# Substitutions in a minibinder against an Aliiroseovarius DUF1488 family protein

The target was a DUF1488 family protein from Aliiroseovarius.

Target sequence: MMITSITISGVTFDEADQKLNASVVLTLGTSETEITTRAQFLCRTDIGPDQPRDHQLLSLAREALRQARRLPDCVDLAENTAFHPQNITLVA

Starting binder sequence: MSKKFKLVPRDKDGKAKDFPISEEALKSLDNMTPEELKELGEKLKGKDANVQFIEKKDENGNEIIVLYLQPFDDDDGPLIILDVIEIN

Computed backbone of the complex, before any changes:
Amino acid sequence: MMITSITISGVTFDEADQKLNASVVLTLGTSETEITTRAQFLCRTDIGPDQPRDHQLLSLAREALRQARRLPDCVDLAENTAFHPQNITLVA
Amino acid sequence: MSKKFKLVPRDKDGKAKDFPISEEALKSLDNMTPEELKELGEKLKGKDANVQFIEKKDENGNEIIVLYLQPFDDDDGPLIILDVIEIN
């Protein structure tokens, strides 16, 4: 099972906690054309809002992957070594 | 008017100690649409629980939805697994 897409939306900065927040959606499949799972994670990361956008997105995607690896329905994801930042789509 | 869903706790426990959720809290989540469940998850993040929402297909190709709840301060803590079952 592999990550076929990473979609990040609702990126906001929580000044009280000094964390960047977003909704991250992972799609998983046996191939790029056969998607079997769609998982949504509410992610928070310590990266600041002044950092480059691609660093922000990568940090958020990394947090989503960390959460996904703990879920019984995403167990095969723990063996996925392919993670391409170019597959990340930011949705306004 | 929209499709309604019921949350059914899965028999499988997550981690070392139970995440406390009352019957009243579970009932307040009944009859929500998938969009409402996603919005609720975003509102709960950082306050009461870390919420994950998963859409997947079962062995027969039917779409199923699973909601995972974990204590906010304990990423390795108990995991509550709620199967989301369509009522209407």
């Amino acid at each position: 099972m592999m990550i076929t897409s990473i979609t990040i939306s609702g990126v906001t900065f929580d000044e009280a906690d000094q964390k960047l927040n977003a909704s991250v959606v992972l799609t998983l499949g046996t191939s790029e054309t056969e998607i079997t799972t769609r998982a949504q994670f509410l992610c928070r990361t310590d990266i600041g809002p002044d950092q480059p956008r691609d660093h922000q997105l990568l940090s958020l995607a990394r947090e989503a992957l960390r959460q996904a690896r703990r879920l019984p329905d995403c167990v095969d994801l723990a063996e996925n070594t392919a993670f391409h930042p170019q597959n990340i789509t930011l949705v306004a | 008017m929209s499709k309604k869903f019921k949350l059914v706790p899965r028999d499988k426990d997550g981690k070392a100690k139970d995440f406390p959720i009352s019957e009243e809290a579970l009932k307040s989540l009944d009859n929500m649409t998938p969009e409402e469940l996603k919005e609720l998850g975003e509102k709960l993040k950082g306050k009461d629980a870390n919420v994950q929402f998963i859409e997947k297909k079962d062995e027969n190709g039917n779409e199923i939805i699973v909601l995972y709840l974990q204590p906010f301060d304990d990423d390795d803590g108990p995991l509550i697994i709620l199967d989301v079952i369509e009522i209407n």

All structures and changes in binding described here were predicted rather than measured.

## Mutant 1

When D30E, Q52I and Q70A were introduced into the starting binder, predicted binding improved. In the binder's third strand, Gln52 had rested against target Phe41 and Leu71 and hydrogen-bonded to Gln67. Ile52 gave up that bond but kept both nonpolar neighbours, which plausibly suited a hydrocarbon side chain better. Binder position 30 still made no lasting contact, and position 70 still only grazed target Arg70. No substitution was tested alone, and all three were carried forward as the incumbent.

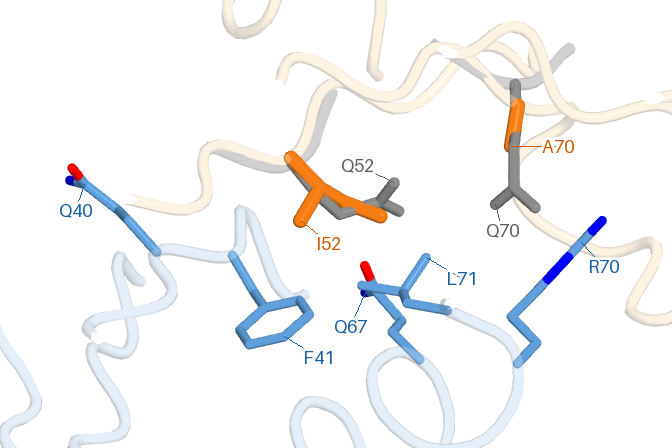
Q52I and Q70A near target Phe41, Gln67, Arg70 and Leu71, with old side chains in gray, new ones in orange and target residues in blue. Here and below, any dashes link polar atoms that lie close in one sampled model; the text goes by what most predictions agree on, which may be fewer bonds.

## Mutant 2

The effect of I54D and D75W on predicted affinity was strongly detrimental. In the incumbent, third-strand Ile54 lay against target Ala39 and Asp73, while loop residue Asp75 formed a salt bridge with target Arg66. The mutant could not be placed reliably on the target. Setting a carboxylate beside target Asp73, removing the salt bridge, or both could have been responsible.

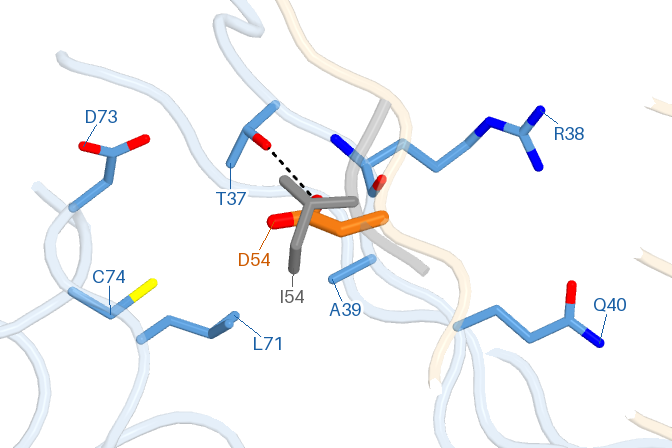
I54D among target Thr37, Ala39, Leu71, Asp73 and Cys74.

## Mutant 3

When the binder took on R10M, K15M and L79R, its modelled engagement with the target was impaired. Of these loop residues, Arg10 had paired with target Asp73, Leu79 had touched target Leu71, and Lys15 had no regular partner. No dependable complex emerged, perhaps because methionine could not replace the ion pair and arginine brought charge to a nonpolar contact.

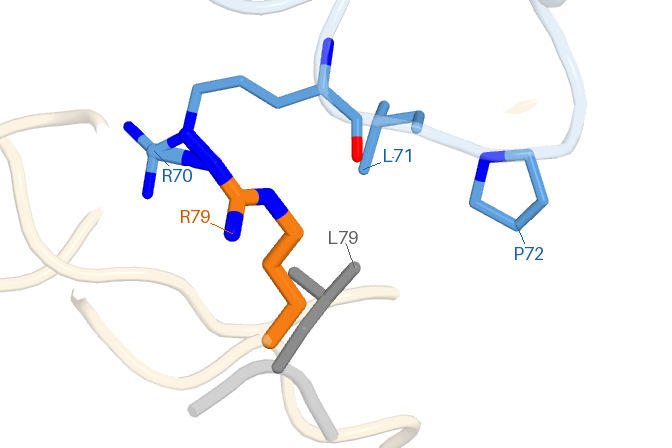
L79R beside target Arg70, Leu71 and Pro72.

## Mutant 4

With E55N, Y68E and D76P, the binder was predicted to bind much less tightly. Its fourth-strand Tyr68 had covered target Leu71, Pro72 and Asp73, hydrogen-bonding to the aspartate's side chain and backbone. Binder Glu55 had formed a salt bridge with target Arg38, and binder Asp76 had brushed target Arg70. The mutant's placement was uncertain, but exchanging an aromatic ring for a negative charge near target Asp73 was a plausible cause.

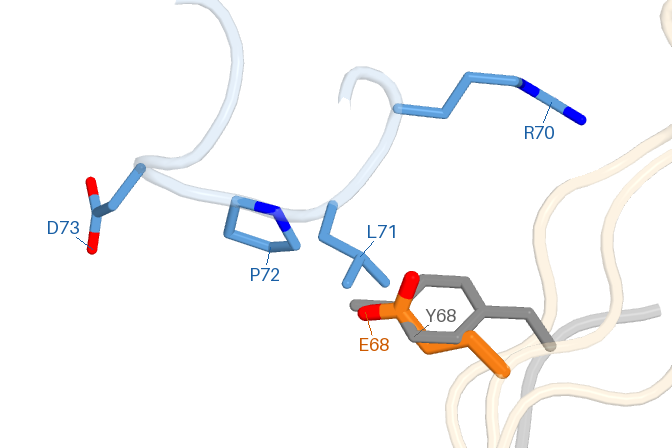
Y68E beside target Leu71, Pro72 and Asp73.

## Mutant 5

Making E42D, F53S and E55R left predicted binding about the same, and the incumbent was retained. Binder positions 53 and 55 kept their main-chain hydrogen bonds to target Gln40 and Arg38, respectively. The salt bridge to Arg38 disappeared, as did the contacts of binder position 42 with target Leu42 and binder Asp74 with target Arg70. This tolerance suggested that strand pairing mattered more here than the side chains did.

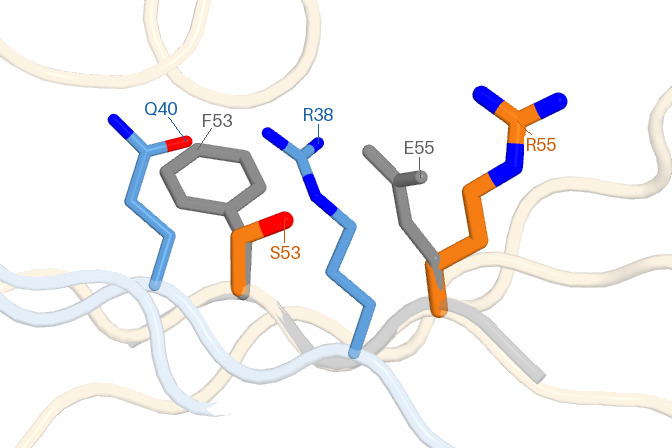
E55R and F53S opposite target Arg38 and Gln40.

## Mutant 6

When G41F, I54Y and D75Y were introduced, computed binding weakened sharply. Gly41, in the binder's second helix, had just reached target Leu42. Binder Ile54 had fitted against target Ala39 and Asp73, and binder Asp75 had paired with target Arg66. No clear binding mode remained. The aromatic rings may have crowded the interface, and Tyr75 lacked the charge for a salt bridge.

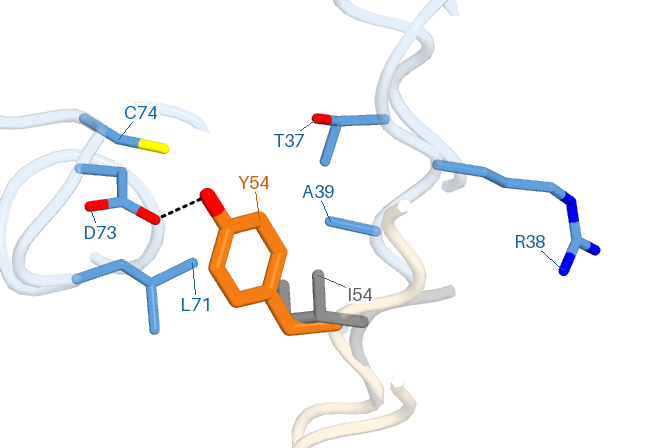
I54Y among target Thr37, Ala39, Leu71, Asp73 and Cys74.

## Mutant 7

The effect of G41V, E55G and Y68D on expected affinity was severely detrimental. The incumbent's light contact from Gly41 to target Leu42, its Glu55 pairing with target Arg38 and its Tyr68 contacts gave way to a poorly defined complex. As in mutant 4, an acid replaced the ring next to target Asp73. Glycine, being flexible, may also have loosened the binder's pairing strand.

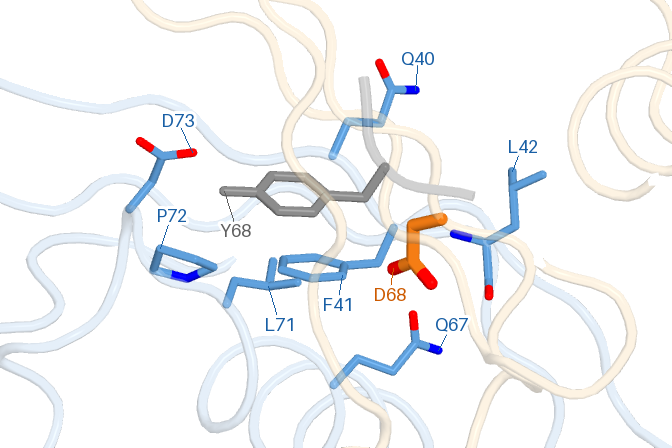
Y68D, laid onto the incumbent's pose, with target Leu71, Pro72 and Asp73.

## Mutant 8

When the binder took on L37M and E55Q, its predicted engagement was greatly enhanced. In the second helix, Leu37 had made no persistent contact, whereas Met37 reached target Gln40, Phe41 and Leu42. Binder Gln55 lost the salt bridge to target Arg38 but kept the main-chain bond.

Binder Glu30 and Met32 also gained backbone hydrogen bonds to target Arg38 and Gln40, respectively, and binder Pro34 met target Ala22. The longer, flexible methionine may have helped seat this helical region, although its contribution was not isolated. This mutant became the incumbent.

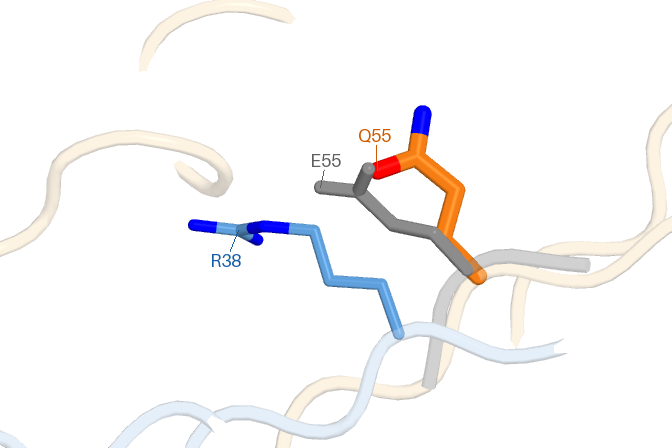
E55Q opposite target Arg38.

## Mutant 9

With I54V, Y68I and D74Y, the modelled binder appeared to bind far less tightly. Its Ile54 had contacted target Ala39, its Tyr68 the target loop from Leu71 to Asp73, and its Asp74 target Arg70 through a backbone hydrogen bond. No reliable arrangement was found. Isoleucine lacks tyrosine's ring and hydroxyl, so nonpolar character alone may not have sufficed at position 68, though the other substitutions could have contributed.

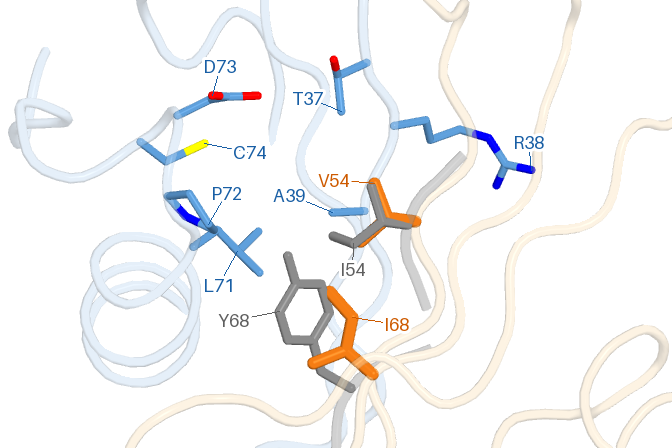
I54V and Y68I near target Ala39, Leu71, Pro72 and Asp73.

## Mutant 10

Once A25E, F53Y and G77K were made, predicted binding was improved. Binder Tyr53 kept the main-chain bond to target Gln40 and now also leaned against that residue. Binder Lys77 preserved glycine's backbone bond to target Arg70, and binder position 25 remained without a steady partner.

Elsewhere, binder Leu29 and Glu30 gained backbone bonds to target Gln40, and binder Asn31 bonded to target Arg38. Binder Asp74 lost its bond to target Arg70, and binder Asp75 its packing against target Arg66. A closer fit around target Gln40 may have outweighed these losses. All three substitutions entered the incumbent.

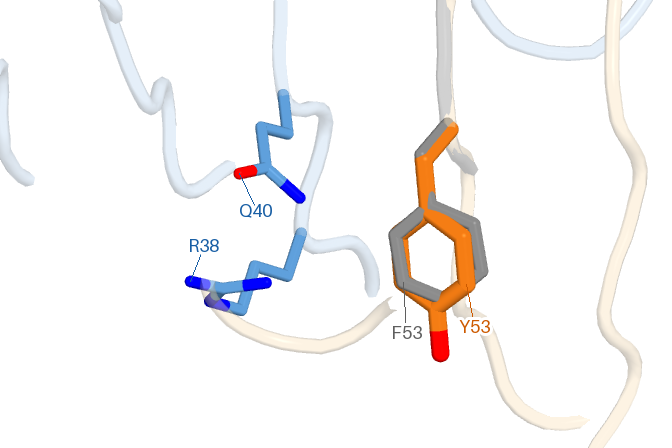
F53Y beside target Arg38 and Gln40.

## Mutant 11

When N31R, Y53E and K56L were introduced, predicted binding weakened greatly. Binder Asn31 and Tyr53 had engaged target Arg38 and Gln40, while third-strand Lys56 had lain along target Thr37 and formed a salt bridge with Asp73. The mutant had no trustworthy placement. Leucine could not supply that bridge, and binder Arg31 may have repelled target Arg38.

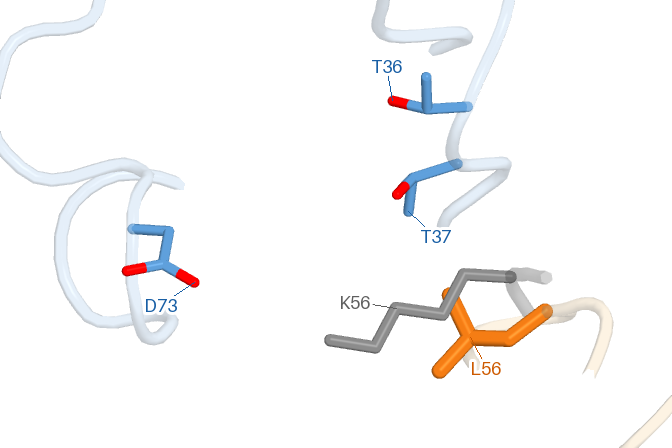
K56L beside target Thr36, Thr37 and Asp73.

## Mutant 12

The effect of N50A, I54F and D75P on computed affinity was highly detrimental. Binder Asn50 had hydrogen-bonded to target Gln67, binder Ile54 had adjoined target Ala39 and Asp73, and binder Asp75 had bridged to target Arg66 and Arg70. The new complex was unresolved. Lost polar contacts, a bulky ring and a proline-constrained loop were all possible causes.

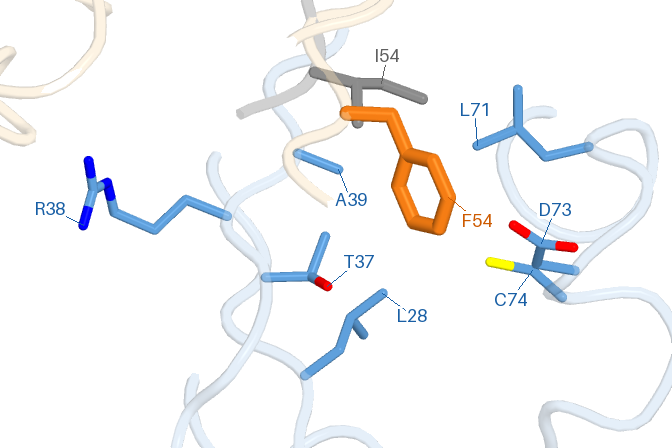
I54F among target Thr37, Ala39, Leu71, Asp73 and Cys74.

## Mutant 13

When the binder took on R10Y and M32T, its predicted engagement was severely impaired. In the incumbent's loops, Arg10 paired with target Asp73, and Met32 met target Gln40 through packing and a backbone bond. The mutant's position was indeterminate. As in mutant 3, the charge at position 10 was gone, and the shorter threonine may also have fitted poorly against target Gln40.

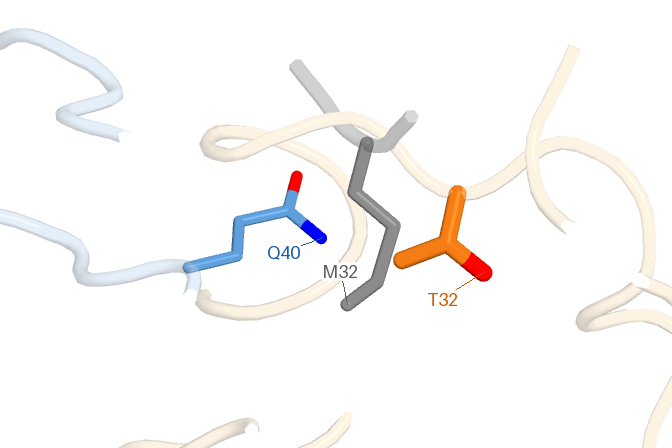
M32T, laid onto the incumbent's pose, with target Gln40.

## Mutant 14

With V51S and V66T, the binder was expected to bind less tightly. Before and after, its position 51 only skimmed target Gln40 and Leu42, and its position 66 target Asp73. Binder Ile54 lost contact with target Asp73, but the contacts otherwise explained little. Polar replacements for valine may have destabilized the binder's third and fourth strands.

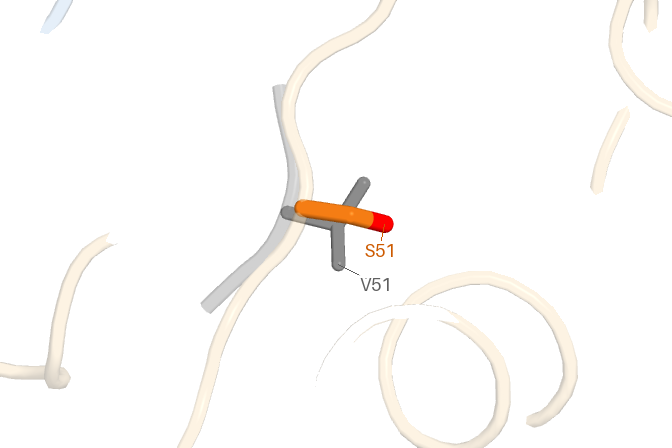
V51S, with no target residue near enough to be drawn.

## Mutant 15

Making Y53F, I54L and I85V left computed binding essentially untouched, and the incumbent stood. Binder Leu54 kept the contacts with target Ala39 and Asp73 and added Thr37. Binder Phe53 retained only its main-chain bond to target Gln40, and binder position 85 stayed without a lasting contact. Among other shifts, binder Lys56 traded its salt bridge with target Asp73 for a bond to that residue's backbone. Leucine thus seemed acceptable at position 54, and the Tyr53 hydroxyl dispensable.

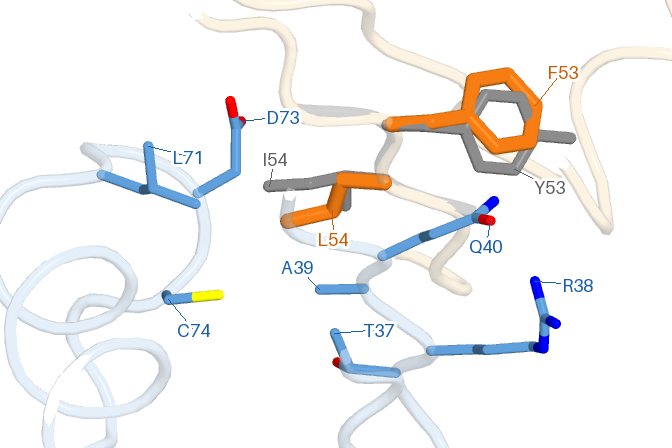
I54L and Y53F near target Thr37, Ala39, Gln40 and Asp73.

## Mutant 16

When M37E and K56T were introduced, modelled binding fell steeply. Binder Met37 had nestled against target Gln40, Phe41 and Leu42, and binder Lys56 had engaged target Thr37 and Asp73. No convincing complex was obtained. A charge at the largely nonpolar methionine site, the missing lysine salt bridge, or both probably contributed.

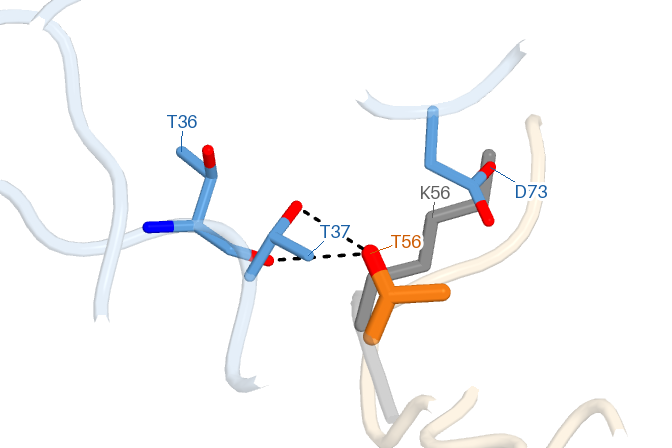
K56T beside target Thr36, Thr37 and Asp73.

## Mutant 17

The effect of V51I, K56Q and D73R on predicted affinity was detrimental. Binder Ile51 gained a main-chain bond to target Leu42, and binder Gln56 replaced the salt bridge to target Asp73 with hydrogen bonds to that residue's backbone and to target Thr37. The binder's own Asp73, in a loop, had paired with target Lys19 and Arg44 despite lying near target Glu63. Arg73 instead faced those basic residues with a like charge. The new hydrogen bonds apparently did not offset the poorer electrostatics.

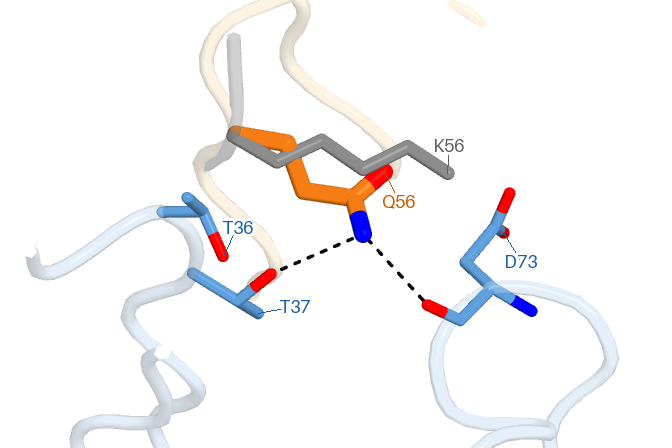
K56Q beside target Thr36, Thr37 and Asp73.

## Final design and target preferences

Mutant 10 was the best design overall, with far better predicted binding than the start and a confidently modelled interface. It carried A25E, D30E, L37M, Q52I, F53Y, E55Q, Q70A and G77K.

Final binder sequence: MSKKFKLVPRDKDGKAKDFPISEEELKSLENMTPEEMKELGEKLKGKDANVIYIQKKDENGNEIIVLYLAPFDDDDKPLIILDVIEIN

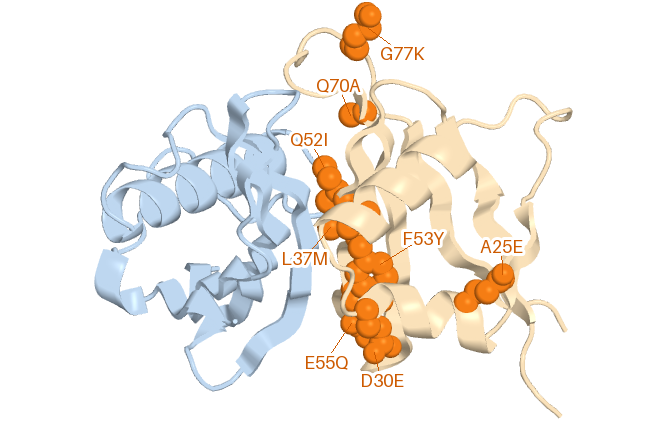
The final complex, with the target in pale blue, the binder in pale orange and side chains differing from the start as orange spheres.

Because substitutions always came in groups, preferences at single positions remained inferences. The predictions favored a binder strand pairing through the backbone of positions 53, 55 and 57 with target Gln40, Arg38 and Thr36, with some freedom of side chain at 53 and 55. They favored isoleucine at 52, isoleucine or leucine at 54, methionine at 37 against target Gln40 to Leu42, and tyrosine at 68 over target Leu71 to Asp73. They also favored complementary charges: binder Arg10 and Lys56 near target Asp73, binder Asp73 near target Lys19 and Arg44, and binder Asp75 near target Arg66 and Arg70.

The predictions disfavored binders that removed or reversed those charges, placed acids at 37, 54 or 68, put aromatic rings at 54, shortened Met32, or made positions 51 and 66 polar. Every mutant that gave up Tyr68 was predicted to bind far less well.